# Fitting a nanobody to a HicB-like antitoxin

How can a binder satisfy acidic side chains, greasy patches and the hydrogen-bonding backbone of a strand all at once? These features sit together on our target, a HicB-like antitoxin domain-containing protein from Lactobacillales. All structures and binding effects here are inferred by computation, not observed.

Target: MSDKLIAYPAIFRPLHNEHDTYIIKFPDLPNTFTEGYGLNDAYVMASDVLAEMNYDNKELPEPSTPNTIALDDDEFIVVITANLSAKKRELQKFVRKNVTVPADLAQRAQAQGLNFSQTLSEALEEKLGV

Starting nanobody: QVQLQESGGGLVQPGSSLRLSCAASGFKFFRYGMHWVRQAPGKGPEWVSSIFGMGVYINYATSVKGRFSISRDNPSKTLYLQMNSLRPEDSAVYYCARSKFKTFEGGLDGIAYRGQGTQVTVSS

Structure prediction before any mutation:
């Protein structure tokens, strides 16, 4: 299963303060915004918040074309990418469960290089309708 | 380990002011939104106010807007609530709380951690 990758334009607004603060907003994603301190930090925070606020969203709007976005003075556009599947894995809690599996199936699964934990998780997701 | 310790509560008369403080440790304080939540005896928790990052995003519950002022001092990792014109209905245990994520999210749903609380009692 391939990771879900997204890209959205973000508006960066420098505050010109002593902390070199940038406000970062996503016009297509109104609840997705953050701050960065210095431009490099702002790029990292933009990608982090894009993933963090949207990793569990099944439907995302179509990204706007950057040149159609209205900007105030000093603002600029950066297209930000995020890996939603990686963020979802990072934020999920895991518990240890001891299970018994038929020996023949376990041997065949190992021979094929299947990940037992991932296989169980996918099966549970299917059974639970998620 | 996230640690939050509230202080500054007390018994005061209606119309008085109090300033609550919250000392934070165990996380990068400046990265997270911080909140005040209160709970009166026999009632559910009530969101009071939130402040994010360098203080650009601030929100208040309508019941306290204009009377309460939230602020933070990031170098000292301290959150504040200035409470003016206190009323008996403001009596509650006040909790300092941290956001679940590194974005601004007001209300109870965005909160992951809270401290032990400080009692505020407003009565004649």
């Amino acid at each position: 299963m391939s990771d879900k990758l997204i890209a959205y334009p973000a508006i960066f607004r420098p505050l010109h303060n002593e902390h070199d603060t940038y406000i970062i907003k996503f016009p297509d994603l109104p609840n997705t915004f953050t701050e960065g301190y210095g431009l490099n930090d702002a790029y990292v925070m933009a990608s982090d918040v894009l993933a963090e606020m949207n990793y569990d969203n099944k439907e995302l709007p179509e990204p706007s074309t950057p040149n159609t976005i209205a900007l105030d003075d000093d603002e600029f556009i950066v297209v930000i990418t995020a890996n939603l599947s990686a963020k979802k894995r990072e934020l999920q809690k895991f518990v240890r469960k001891n299970v018994t599996v038929p020996a023949d199936l376990a041997q065949r699964a190992q021979a094929q290089g299947l990940n037992f934990s991932q296989t169980l998780s996918e099966a549970l997701e299917e059974k639970l309708g998620v | 380990q996230v640690q939050l310790q509230e202080s500054g509560g007390g018994l005061v008369q209606p119309g008085s002011s109090l300033r609550l403080s919250c000392a934070a440790s165990g996380f990068k304080f400046f990265r997270y939104g911080m909140h005040w939540v209160r709970q009166a005896p026999g009632k559910g928790p009530e969101w009071v106010s939130s402040i994010f990052g360098m203080g650009v995003y601030i929100n208040y519950a309508t019941s306290v807007k204009g009377r309460f002022s939230i602020s933070r001092d990031n170098p000292s990792k301290t959150l504040y609530l200035q409470m003016n014109s206190l009323r008996p209905e403001d009596s509650a245990v006040y909790y300092c709380a941290r956001s679940k994520f590194k974005t601004f999210e007001g209300g109870l749903d965005g909160i992951a951690y809270r401290g032990q609380g400080t009692q505020v009692t407003v009565s004649s």

Residues are numbered sequentially along each chain, and substitutions always refer to the nanobody. Each mutant is made from the best design so far and compared with it.

## Mutant 1: R31Y

In CDR1, R31 forms a salt bridge with target D41 and rests against M45. Tyrosine brings a large predicted loss. The complex cannot be modelled reliably, so the lost charge pair is only a possible cause.

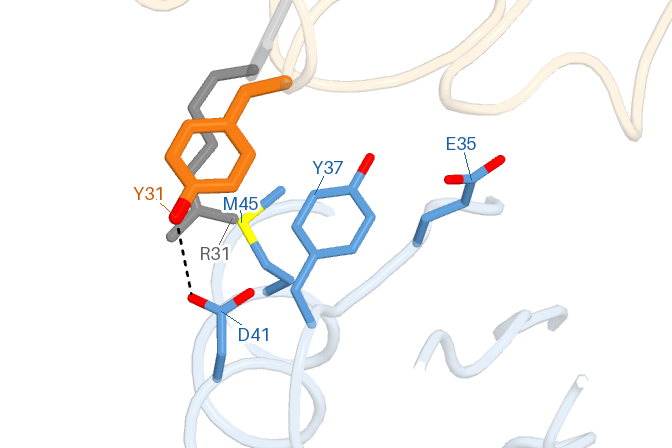
R31Y near target D41 and M45, with the old side chain gray, the new one orange and target residues blue. The close-ups each come from a single predicted structure, whose polar contacts are dashed; the description keeps to bonds found in a majority of the models.

## Mutant 2: F30G, G53D

F30 lies against target Y37, while G53 in CDR2 grazes target E35 and Y37. Predicted binding is much weaker, with no dependable pose. Removing a ring or placing an acid near target E35 could be responsible.

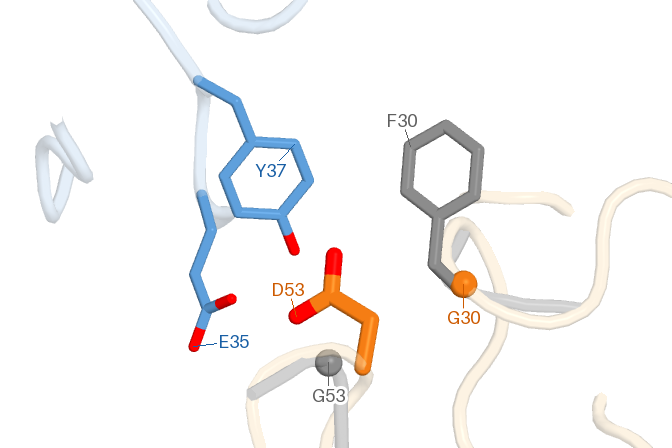
F30G and G53D, overlaid on the earlier pose, near target E35 and Y37.

## Mutant 3: R31K, F101H

R31 pairs with target D41, and F101 in CDR3 contacts target E52. The result is a predicted loss. Lysine preserves the charge, but the binder's placement is uncertain, and neither substitution can be singled out.

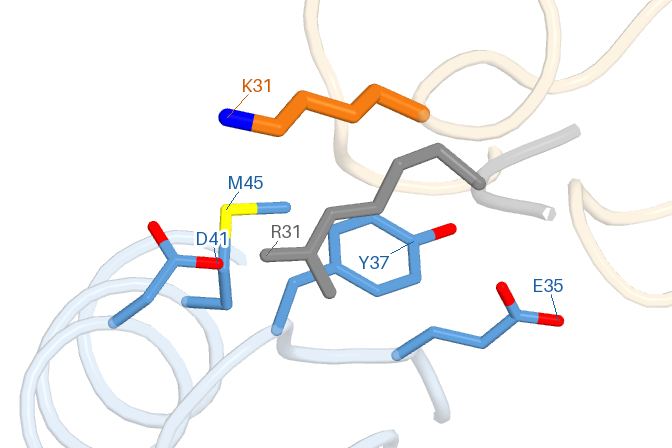
R31K beside target D41 and M45.

## Mutant 4: F30V, M54Y, F104M

F30 touches target Y37, and F104 touches target F33. M54 contacts target H19 and Y37, its backbone hydrogen-bonding to E35. Predicted binding is stronger, and all three substitutions are kept.

V30 and Y54 preserve the packing, though the E35 bond disappears. M104 spreads across target I23, F33, T34 and E35 and forms a backbone-to-backbone hydrogen bond with F33. Flexible methionine may let the loop approach this strand, although the gain belongs to the set.

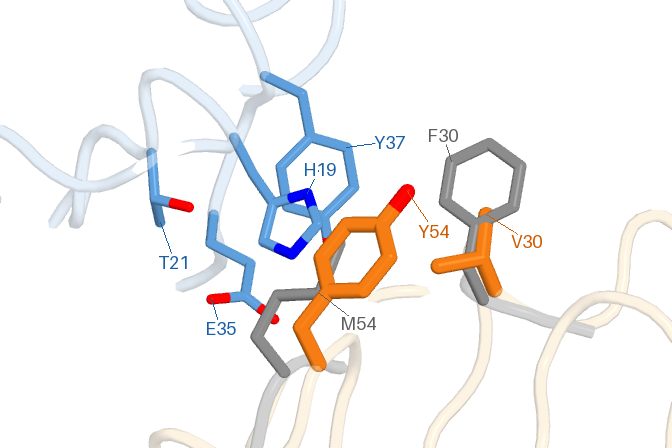
F30V and M54Y near target H19, E35 and Y37.

## Mutant 5: V56Y, T103Y, Y113R

V56 contacts target L15, and Y113 brushes target K93. T103 hydrogen-bonds to the target backbone at N31 and F33 and touches M53. A large predicted loss follows.

Y56 adds target I23, R113 skims target E122, and Y103 lies along the target helix, bonding to D48. However, the binder shifts: K102 loses target T34 and M45, and F101 loses target M53. The new contacts may not repay that disruption.

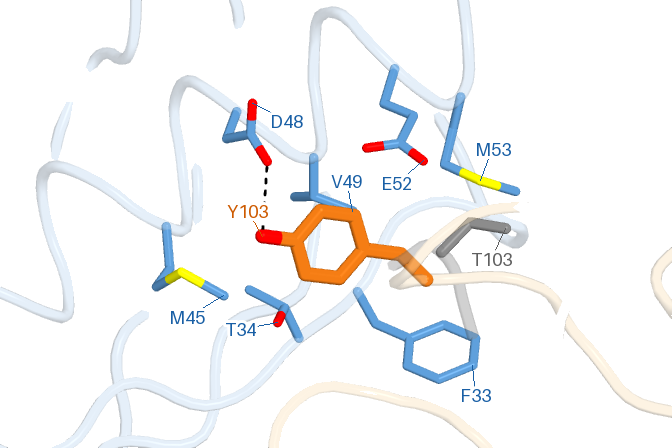
T103Y near target M45, D48 and E52, with the old binder overlaid on the new pose.

## Mutant 6: R31Y

R31 still pairs with target D41 and touches M45. This time tyrosine gives a predicted gain and is retained.

Y31 hydrogen-bonds to target D41 and nestles against Y37 and M45, plausibly satisfying both the acid and its less polar neighbours. Only the three substitutions from mutant 4 separate this design from mutant 1, so background can reverse a substitution's effect.

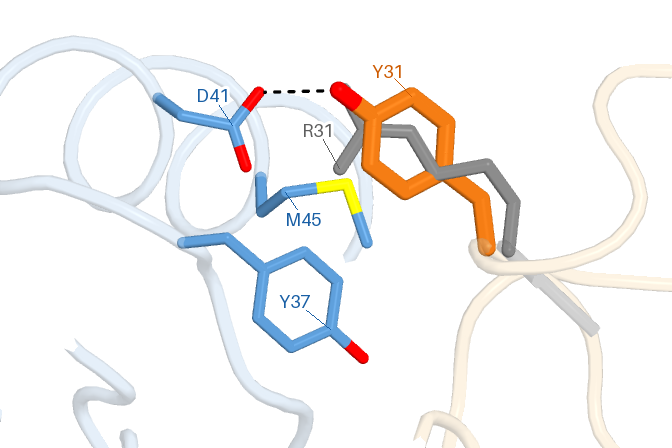
R31Y among target Y37, D41 and M45.

## Mutant 7: Y31K, T103Y, M104H

Y31 bonds to target D41, while T103 and M104 both bond to the backbone of target F33. Predicted binding becomes far weaker.

The pose moves, K31 retains only glancing contacts, and H104 finds no stable partner. Y103 again bonds to target D48, suggesting that its ring pulls the loop out of position.

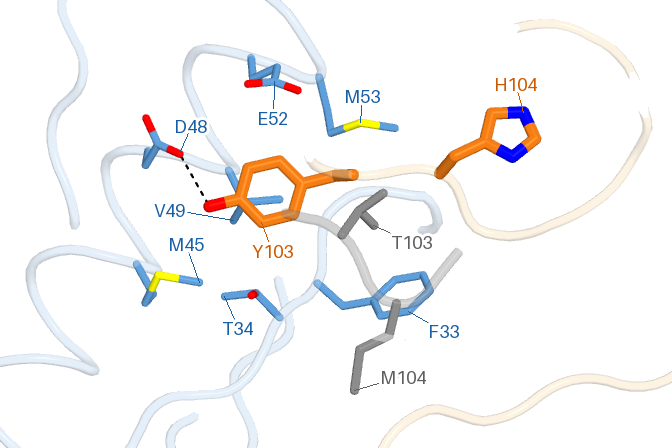
T103Y and M104H near target F33, D48 and M53.

## Mutant 8: F52Y, T103A

F52 contacts target E35. T103 touches target M53 and bonds to the backbone of N31 and F33. The pair yields a predicted gain and is carried forward.

Y52 only grazes target E35, while A103 sits against target V49 and M53. Binder E105 trades target N31 for M53, and M104 loses target I23. A methyl group may suit this nonpolar spot despite the lost hydrogen bonds, but alanine is not tested alone.

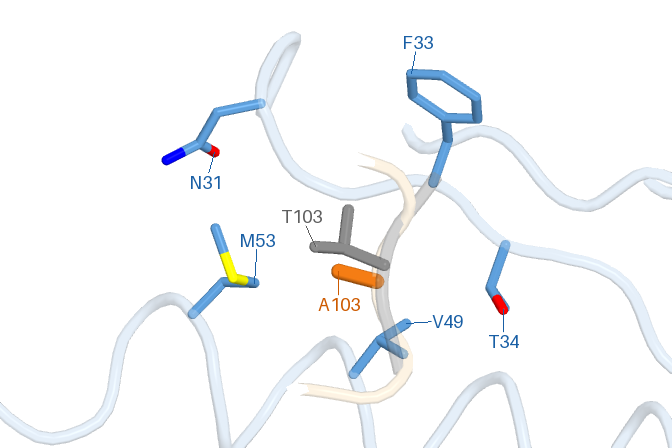
T103A near target F33, V49 and M53.

## Mutant 9: Y31R, M104A

Y31 contacts target Y37, D41 and M45, and M104 covers target F33 through E35. Replacing them causes a large predicted loss.

R31 restores the salt bridge but gives up target Y37. A104 keeps the backbone bond but touches only target F33. Reduced packing at either position is a likely cost.

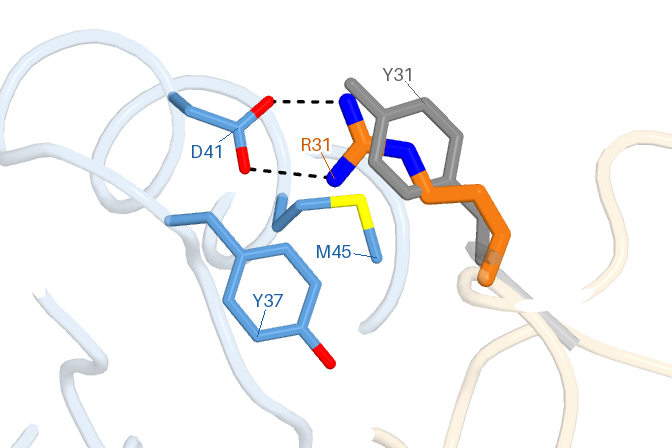
Y31R beside target Y37, D41 and M45.

## Mutant 10: Y57S, K102A, M104T

Y57 touches target I23, and M104 lines the target strand. K102 forms a salt bridge with target D48, contacts M45, and bonds through its backbone to T34 and E52. Predicted binding is much weaker, and no trustworthy pose emerges. Shortening all three side chains probably removes too much packing and charge pairing.

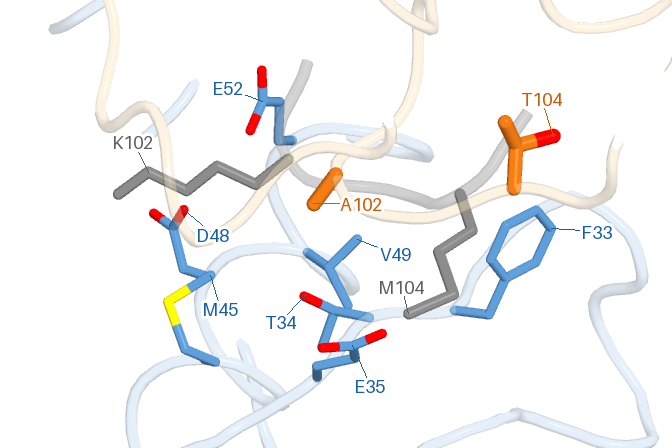
K102A and M104T near target F33, T34 and D48.

## Mutant 11: Y31R, Y54D, K102G

Y31 bonds to target D41, Y54 rests on target H19 and Y37, and K102 pairs with target D48. The predicted loss is large, with the binder's position unresolved. Adding an acid and removing a lysine may both be costly on this acidic surface.

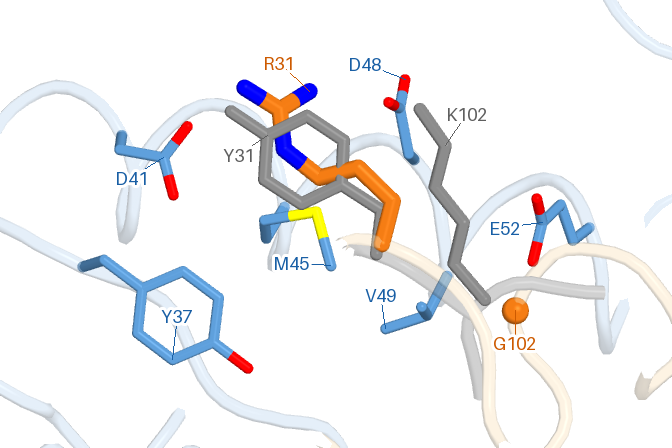
Y31R and K102G, overlaid on the earlier pose, near target D41 and D48.

## Mutant 12: A103W

A103 sits against target V49 and M53. With tryptophan, predicted binding is far weaker.

W103 instead occupies target F33 through E35, where M104 normally lies. The backbone bonds from K102 to target T34 and from M104 to target F33 both vanish, suggesting that the ring crowds its neighbours off the strand.

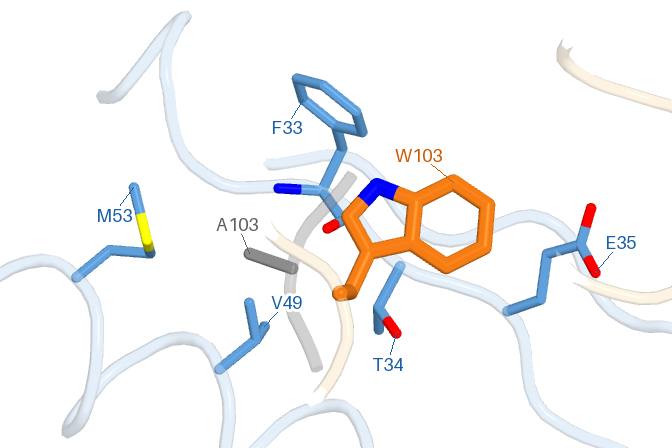
A103W near target F33, E35, V49 and M53.

## Mutant 13: Y31Q, A103L

Y31 engages target Y37, D41 and M45, while A103 meets target V49 and M53. This mutant shows a large predicted loss.

Q31 keeps only target M45. L103 contacts target T32 and M53, while binder F101 and E105 both lose M53. Crowding by leucine, the missing D41 bond, or both could explain this.

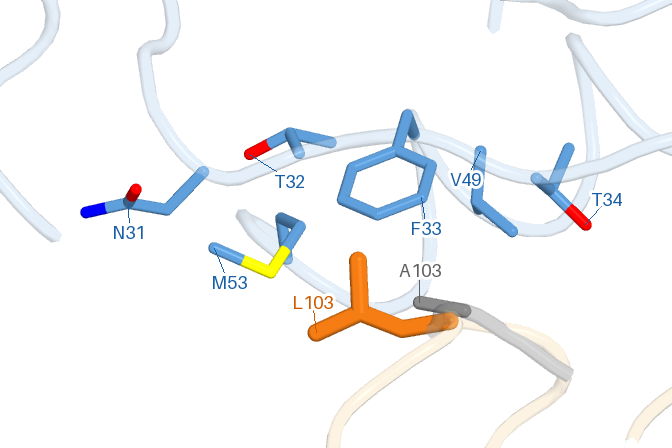
A103L near target T32, V49 and M53.

## Mutant 14: G53L, M104L

G53 skims target E35 and Y37, and M104 lies along target F33 through E35. Predicted binding weakens sharply. Branched leucine might fit poorly at either site, but without a reliable pose the contacts offer no explanation.

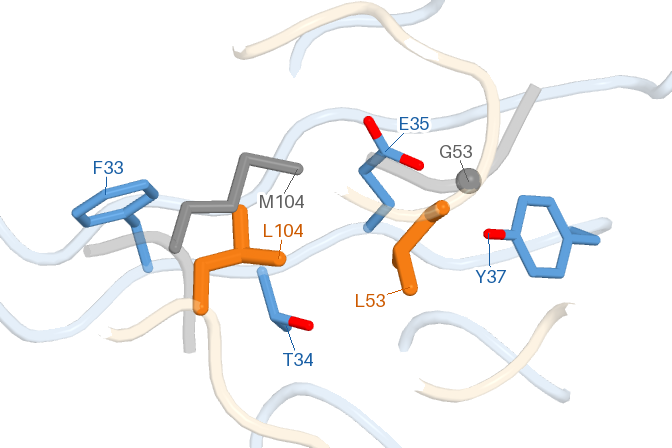
G53L and M104L near target F33, E35 and Y37.

## Mutant 15: Y31W

Y31 bonds to target D41 and touches Y37 and M45. Predicted binding is essentially unchanged, so tyrosine stays. W31 loses target Y37 but preserves the D41 bond and M45 contact, suggesting that either hydrogen-bonding aromatic can serve.

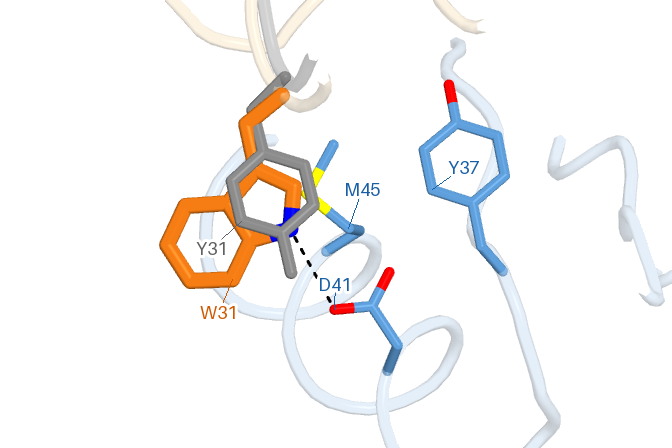
Y31W beside target Y37, D41 and M45.

## What this target wants

The best design overall carries F30V, R31Y, F52Y, M54Y, T103A and F104M. Its predicted binding is far stronger than the starting nanobody's, and its interface is modelled with moderate confidence.

Final nanobody: QVQLQESGGGLVQPGSSLRLSCAASGFKFVYYGMHWVRQAPGKGPEWVSSIYGYGVYINYATSVKGRFSISRDNPSKTLYLQMNSLRPEDSAVYYCARSKFKAMEGGLDGIAYRGQGTQVTVSS

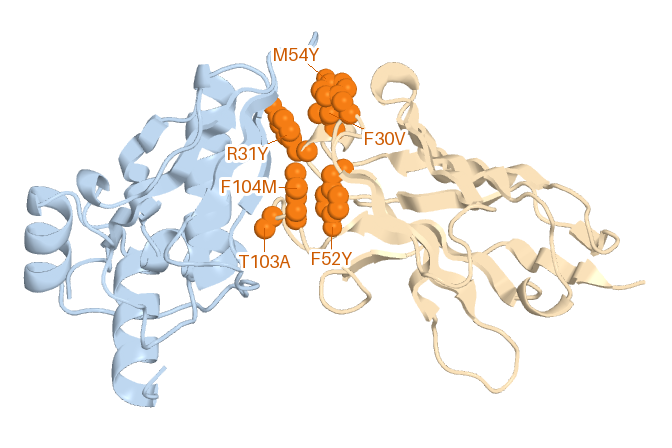
The final complex, with the target pale blue, the binder pale orange and side chains differing from the start as orange spheres.

The predictions favor a CDR3 held against the target strand by backbone hydrogen bonds. Lysine at 102 pairs with target D48, a small residue at 103 fits target V49 and M53, and methionine at 104 covers target F33 through E35. Binder F101 and E105 add contacts with target M53.

In the final background, they favor a hydrogen-bonding aromatic at 31, facing target D41. Binder V30 and Y54 cover target Y37, while V56 and Y57 meet target L15 and I23.

They disfavor bulk at 103, most clearly tryptophan. Replacing G53, K102 or M104 also looks risky, although that evidence comes only from combined substitutions.